# Side-chain changes at a minibinder interface with an isoleucine patch enzyme

A glutamate, set in a loop near two consecutive prolines, stood out in the largely uncharged site examined here. The target was a bacterial enzyme of the isoleucine patch superfamily (carbonic anhydrase/acetyltransferase), and the binder was a helical protein of 67 residues. All structures were predicted by computer, and all outcomes were calculated from their interfaces rather than measured.

Target sequence: MPWYEFENKRPQVHYEAFVHPQAVLIGDVRIDAGCYIGAGAVLRGDIGFIQVGRGSNVQENCVLHTFPDKGTILHPETHIGHGAILHGCEICSNVLVGMGSILADDVKINSNCLIGARSFINSGVEIPPNNLVMGAPARIVSPITSDQLENMAEGRALYQELARRYLRSFHKIPDYRVR

Starting binder: MTEAEAKELFKYYLKSFREWLASKGFSKEEQEKMEAKYVKYMLKGIKKELPDLTPDEAQKFLDSVIQ

The predicted pose of the binder on its target:
Amino acid sequence: MPWYEFENKRPQVHYEAFVHPQAVLIGDVRIDAGCYIGAGAVLRGDIGFIQVGRGSNVQENCVLHTFPDKGTILHPETHIGHGAILHGCEICSNVLVGMGSILADDVKINSNCLIGARSFINSGVEIPPNNLVMGAPARIVSPITSDQLENMAEGRALYQELARRYLRSFHKIPDYRVR
Amino acid sequence: MTEAEAKELFKYYLKSFREWLASKGFSKEEQEKMEAKYVKYMLKGIKKELPDLTPDEAQKFLDSVIQ
């Protein structure tokens, strides 16, 4: 497991969180219960901290970093899609960040928002609650729909169950080939 | 979704927006302008949730959410 202490700070990972062996955790990284941290994710808490709230997921190849003396903060129940880059931002509860999105410094996404895939959110932008956001640069498109909220809840629950399944049924095997 | 369920949803959205807006330190004039803009924006959401409403019915529904 490539977890690293840096300047006397070390990752704090709840025993009910799943962290893939190929995820990289550096320094002040805090991962609460029920989280799923995917392969190739890099969470780097060296010049600031990274917080991943209860029941959140940070999918494959995500990068979470920050700027000096600040944090990247995921509230409980967040969903961070494959390959997203979060840099010095705060993601409130029940937010889905679509795959490949980039959220820059001092961005805040208030609760019940859906960020569409490959969106770019400029530094300092704050999104009010209950919105669909899309594009590069991102725009608020409309209030989030009830169907979107339901789909987000289902996806979140899926990853929370996957975290439990990975904790009990995931192991490395020898590299072998069939003839 | 029913009109009753949609009314509860959009009342909740408006309440959430007002609480967020109140937390940001804007002047009363700015808050009034931003809320008026948000209310017009809510009409898009109402049409998505209740697509069978005519434009006039959608406006009346919005008015009922605001009061």
């Amino acid at each position: 497991m490539p977890w690293y202490e840096f300047e006397n700070k070390r990752p704090q990972v709840h025993y009910e969180a799943f962290v893939h062996p190929q995820a990289v955790l550096i320094g002040d990284v805090r991962i609460d219960a029920g989280c799923y941290i995917g392969a190739g994710a890099v969470l780097r808490g060296d010049i600031g901290f990274i917080q991943v709230g209860r029941g959140s997921n940070v999918q494959e190849n995500c990068v979470l970093h920050t700027f000096p003396d600040k944090g990247t903060i995921l509230h409980p129940e967040t969903h961070i899609g494959h390959g997203a880059i979060l840099h010095g931002c705060e993601i409130c509860s029940n937010v889905l960040v679509g795959m490949g999105s980039i959220l820059a410094d001092d961005v805040k996404i208030n609760s019940n928002c859906l960020i569409g895939a490959r969106s770019f959110i400029n530094s300092g932008v704050e999104i009010p609650p209950n919105n669909l956001v899309m594009g590069a640069p991102a725009r608020i498109v409309s209030p989030i729909t009830s169907d979107q909220l339901e789909n987000m809840a289902e996806g979140r629950a899926l990853y929370q169950e996957l975290a439990r399944r990975y904790l009990r049924s995931f192991h490395k095997i020898p590299d072998y080939r069939v003839r | 979704m029913t009109e009753a369920e949609a009314k509860e949803l959009f009342k909740y959205y408006l309440k959430s927006f007002r609480e967020w807006l109140a937390s940001k330190g804007f002047s009363k004039e700015e808050q009034e302008k931003m809320e008026a803009k948000y209310v017009k924006y809510m009409l898009k959401g109402i049409k998505k949730e209740l697509p069978d409403l005519t434009p006039d019915e959608a406006q009346k529904f919005l008015d009922s959410v605001i009061q």

Helix 1 of the binder lay against the target loop from E126 to N130, while helix 2 followed the target from I140 to S146. Each variant carried one change to the parent sequence, meaning the best design up to that point.

## The proline loop and the S146 contact

The predicted effect of S16D was stronger binding. The binder's serine, on helix 1, had only grazed target P129 and N130, whereas the aspartate formed a hydrogen bond with N130, probably helped by its longer reach. Binder Y41 meanwhile lost its packing against target V141 and S142. S16D was carried forward.

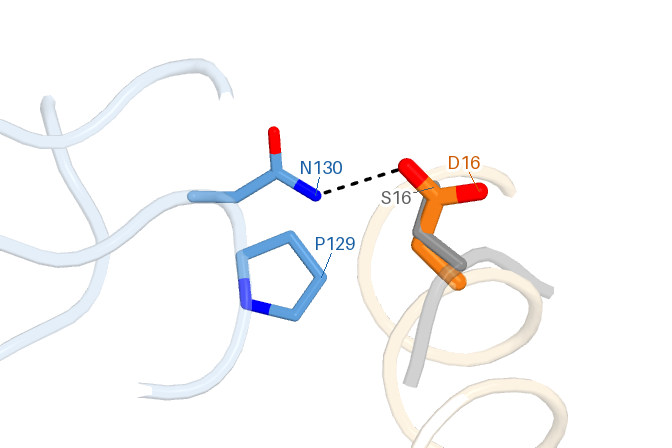
S16D beside target P129 and N130, with the old side chain in gray, the new one in orange and target residues in blue. Only one of the repeated predictions is pictured each time, with dashes for its possible hydrogen bonds; only those that persist from model to model count as bonds in the text.

Given D16I, binding was expected to be essentially unaltered. The isoleucine gave up the hydrogen bond to target N130 and rested against P129 instead. Nonpolar contact with the proline ring apparently made up for the lost polar one, and D16 stayed.

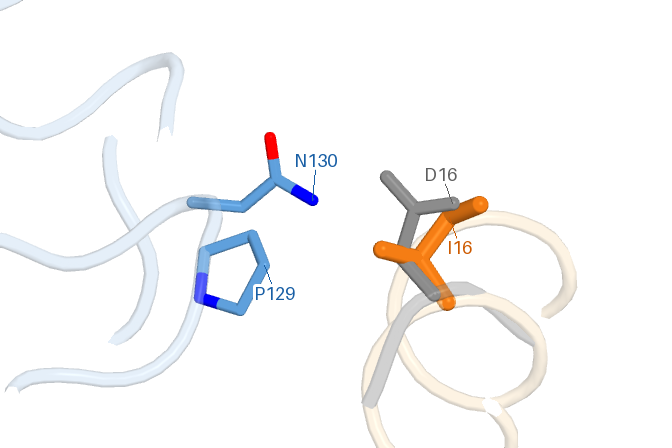
D16I with target P129 and N130.

Of the parent sequence and the E49F variant, the better predicted binder was the parent, by far. E49, on helix 2, had packed against target T145 and hydrogen-bonded to S146, including its backbone. The variant could not be placed reliably on the target, so its contacts were unknown, but a phenyl ring has no polar atoms with which to preserve those bonds.

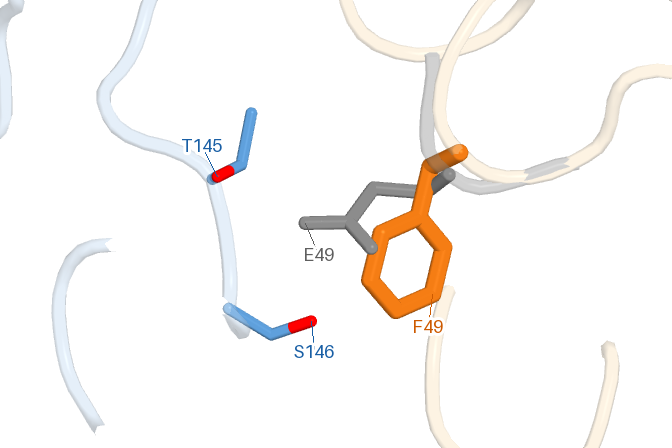
E49F, laid onto the earlier design's pose, with target T145 and S146.

## Helix 2 along the target strand

The Y41L variant, set against the parent sequence, was predicted to be a stronger binder. Both side chains packed against target I140, so the contacts did not explain the gain. A compact aliphatic residue may simply have fitted beside the isoleucine more easily than a phenol ring. Y41L joined S16D in the parent sequence.

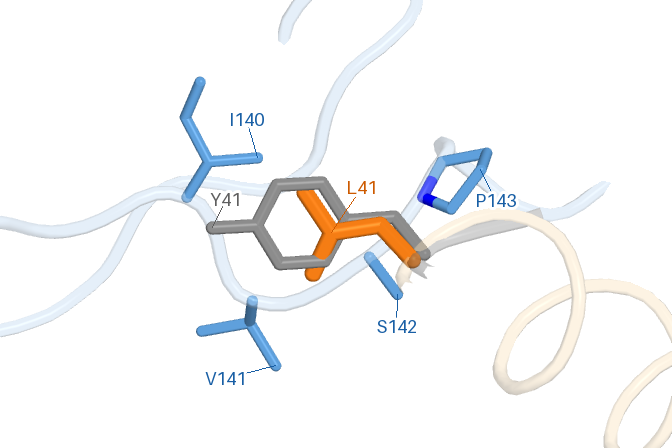
Y41L with target I140, V141, S142 and P143.

The predicted effect of L41E was to weaken binding. Where leucine had nestled against target I140, glutamate made only glancing contact with the strand from I140 to P143. A carboxylate was probably ill suited to this mostly nonpolar stretch, and leucine was retained.

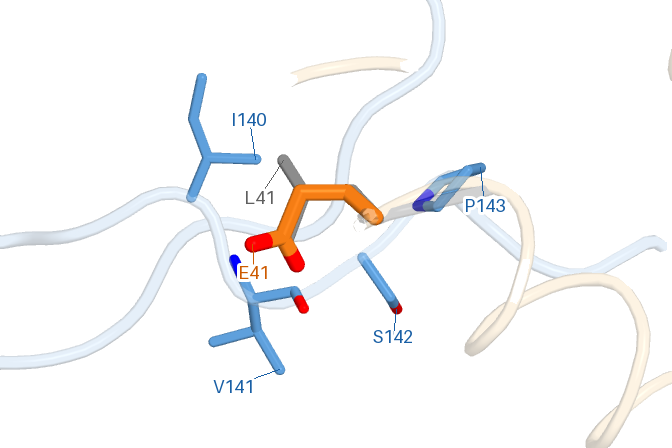
L41E beside the target strand from I140 to P143.

With E49A, the model expected diminished binding. Alanine made no lasting contact with the target, losing both the packing on T145 and the hydrogen bonds to S146. Since alanine is small and sits well in helices, the cost probably came from these missing interactions. The change was not kept.

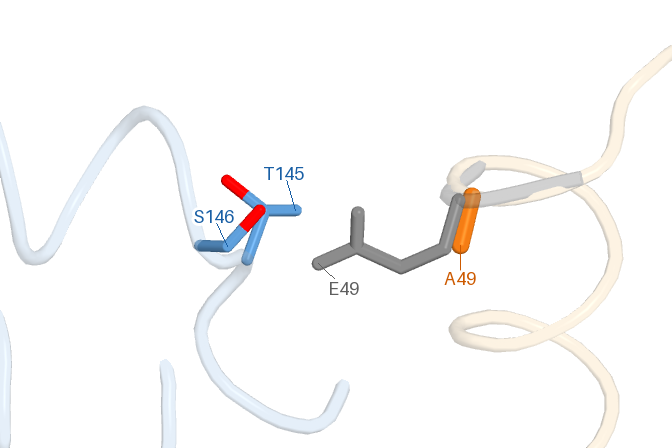
E49A with target T145 and S146.

## Helix 3 and the loop-facing side of helix 1

Between the parent sequence and the S64E variant, neither was predicted to bind better. Position 64, on helix 3, did not engage the target with either side chain. Elsewhere, binder M1 came to lie against target S146 and binder E49 lost its packing on target T145, with no evident net effect. S64 remained.

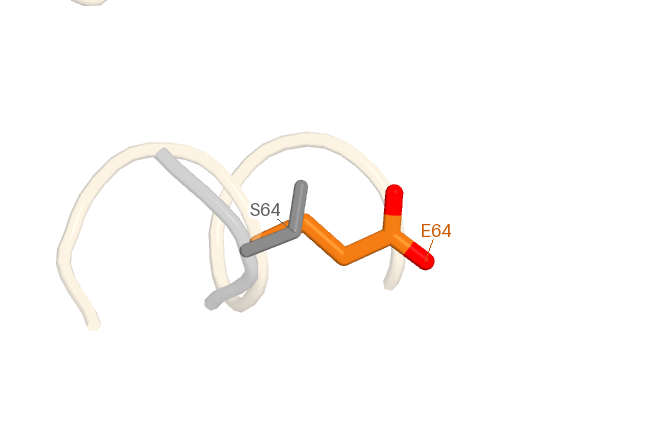
S64E, with no target residue near enough to be drawn.

The D16V variant was modelled as roughly equivalent to the parent sequence, which stayed in place. Like isoleucine, valine traded the hydrogen bond to target N130 for packing on P129. This suggested that position 16 benefited from a steady contact with the loop, whether polar or nonpolar.

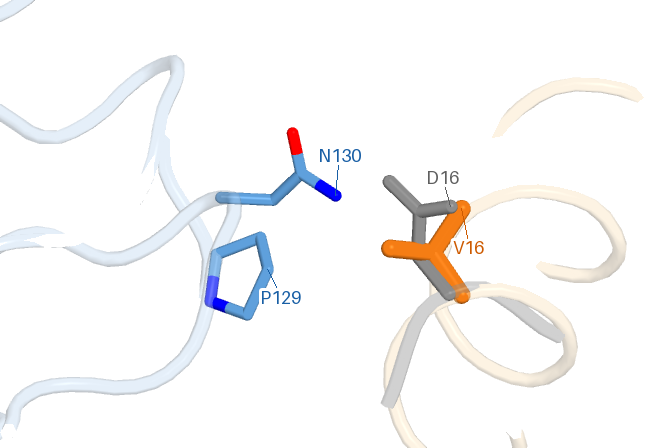
D16V with target P129 and N130.

The predicted consequence of W20M was much weaker binding. The tryptophan had covered target E126, P128 and P129 and formed a hydrogen bond with E126, while the methionine variant yielded no trustworthy arrangement of the complex. An indole offers a broad face for proline rings and an NH donor, and a flexible thioether presumably could replace neither. W20 was kept.

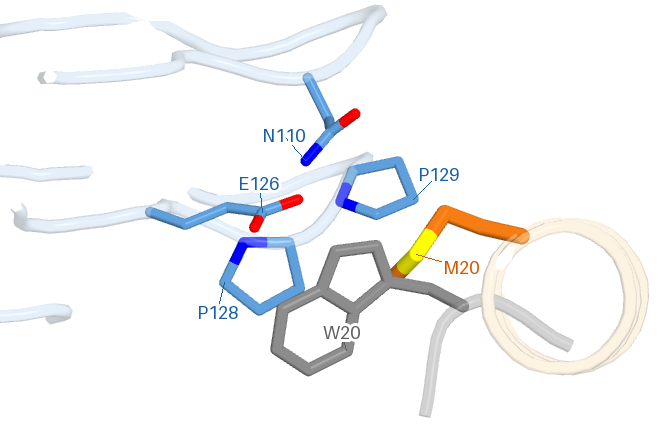
W20M with target N110, E126, P128 and P129.

Given F17V, binding was expected to decline. Phenylalanine had leaned on target P128, which the shorter valine apparently could not reach. The surroundings shifted too: binder Y13 exchanged its packing and backbone hydrogen bond at target I144 for packing and a hydrogen bond at N131, and binder Y38 settled onto target P128. These new contacts did not appear to compensate, and the variant was set aside.

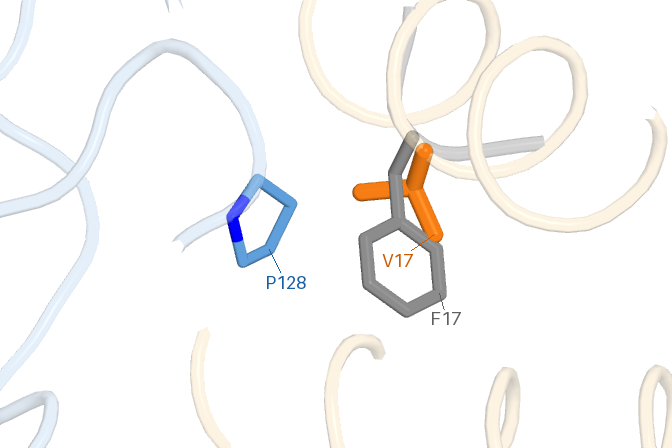
F17V with target P128.

## Around P143, S146 and N130

Neither the parent sequence nor the M42F variant emerged as the better predicted binder. Methionine, on helix 2, had only brushed target P143, whereas phenylalanine packed against it. Binder Y38 also gained packing and a hydrogen bond at target N131, and binder K44 met target S142. The contacts left it unclear why this brought no benefit, and M42 stayed.

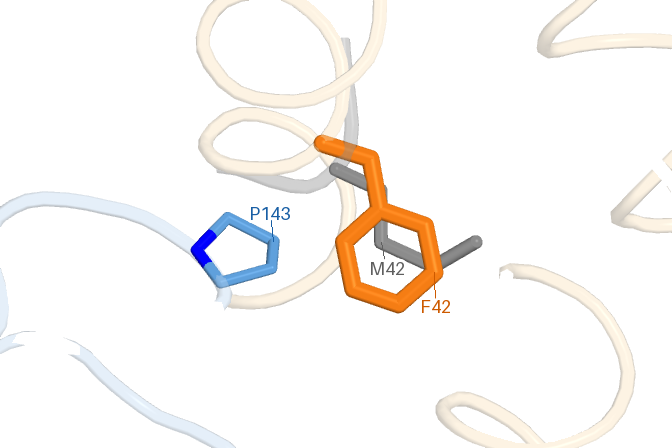
M42F with target P143.

The E49L variant, compared with the parent sequence, was computed to be a far weaker binder and was dropped. Leucine lost the packing on target T145 and the hydrogen bonds to S146, which it scarcely reached. The neighbouring binder residue K48 also lost its hydrogen bond to target S142 and its packing on T145. Together with phenylalanine and alanine, this implied that nonpolar side chains, whatever their size, could not stand in for the carboxylate.

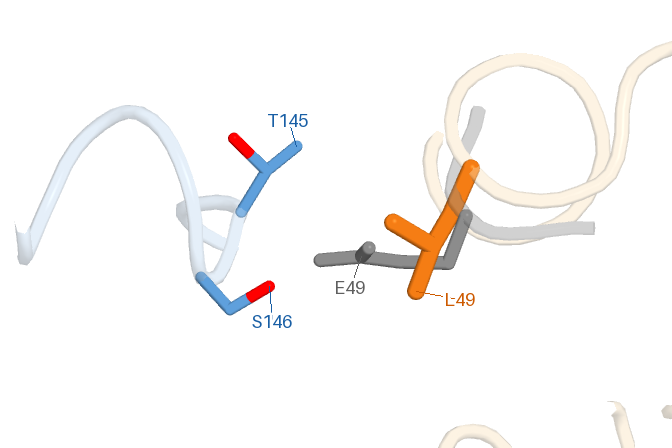
E49L with target T145 and S146.

D16E was predicted to make binding neither stronger nor weaker. Glutamate kept the hydrogen bond to target N130, so the contact seemed to tolerate an extra methylene group. Aspartate remained in the parent sequence.

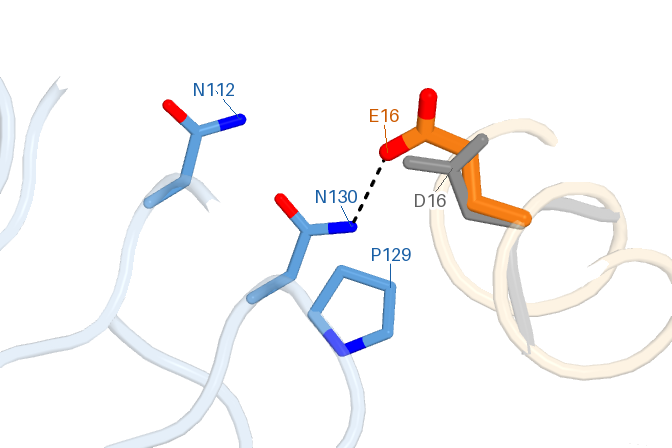
D16E with target N112, P129 and N130.

With Y38K, the model expected greatly diminished binding. The tyrosine, on helix 2, had only skimmed target N130, N131 and P143, yet the lysine variant had no dependable placement on the target. Such light contacts did not account for so large a loss. The ring may have supported the binder's own packing, or a charge may have been unwelcome there. Y38 was retained.

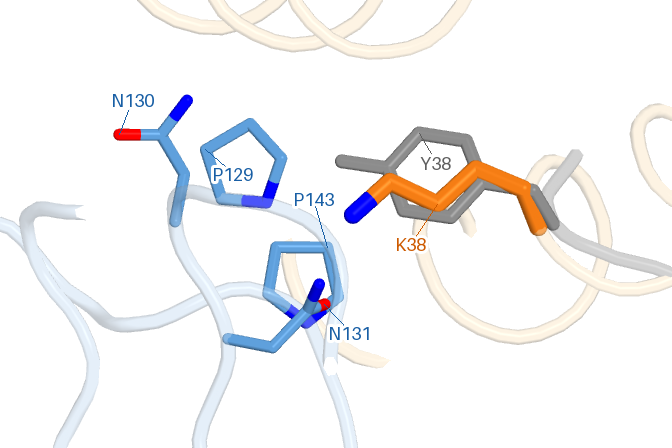
Y38K with target P129, N130, N131 and P143.

## Helix 3, the E126 contact and the strand

Of the parent sequence and the I66V variant, neither had a predicted advantage. Neither residue at this helix 3 position held a steady contact with the target, which was consistent with the removal of a methyl group mattering little. The parent was unchanged.

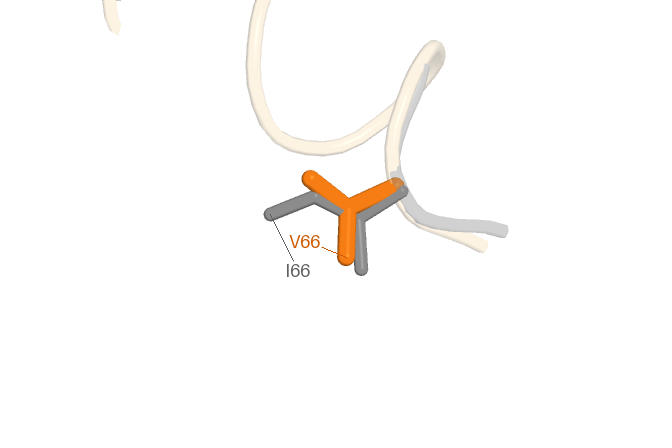
I66V, with no target residue close enough to be shown.

The K24Y variant, set against the parent sequence, was predicted to be a much weaker binder. Lysine, on helix 1, had formed a salt bridge with target E126. Tyrosine still hydrogen-bonded to that glutamate and packed against it, which suggested that the positive charge mattered more than contact alone. K24 was kept.

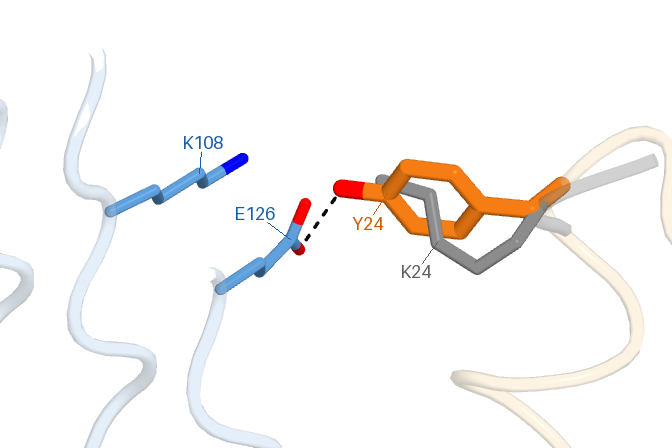
K24Y with target K108 and E126.

The expected effect of G45A was to leave binding about where it was. Glycine, on helix 2, had made only marginal contact with target S142 and P143, and the added methyl group rested on P143. Binder Y38 gained a hydrogen bond to target N131 and packing on N131 and P143, but binder F10 left P143 and binder K48 lost its hydrogen bond to target S142. The gains and losses may have cancelled, and the change was not adopted.

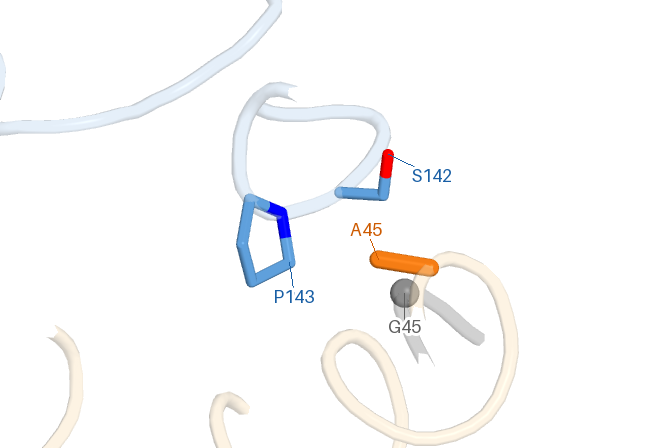
G45A with target S142 and P143.

## The interface as a whole

The best design carried S16D and Y41L. It was predicted to bind far better than the starting binder, and its interface was modelled with confidence.

Final binder: MTEAEAKELFKYYLKDFREWLASKGFSKEEQEKMEAKYVKLMLKGIKKELPDLTPDEAQKFLDSVIQ

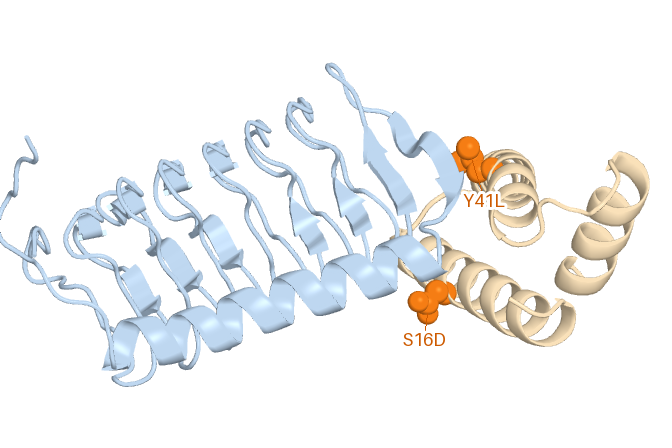
The final complex, with the target in pale blue, the binder in pale orange and the side chains introduced by S16D and Y41L as orange spheres.

On helix 1, the predictions favored aromatic residues against the target's proline loop, with F17 on P128 and W20 across E126, P128 and P129, together with a positive K24 opposite target E126. Position 16 did best with a side chain that reached the loop, either an acid bonding to target N130 or a branched aliphatic residue on P129. Binder F10 and Y13 lay on target P143, and Y13 also bonded to the I144 backbone, although neither was varied.

On helix 2, the predictions favored leucine at 41 against target I140, a hydrogen-bonding glutamate at 49 for target S146, and tyrosine at 38 despite its light contact. They argued against nonpolar residues at 49, an acid at 41, lysine at 38, smaller replacements for the rings at 17 and 20, and loss of the charge at 24. Added packing on target P143 from positions 42 or 45 brought no predicted gain, nor did the changes on helix 3.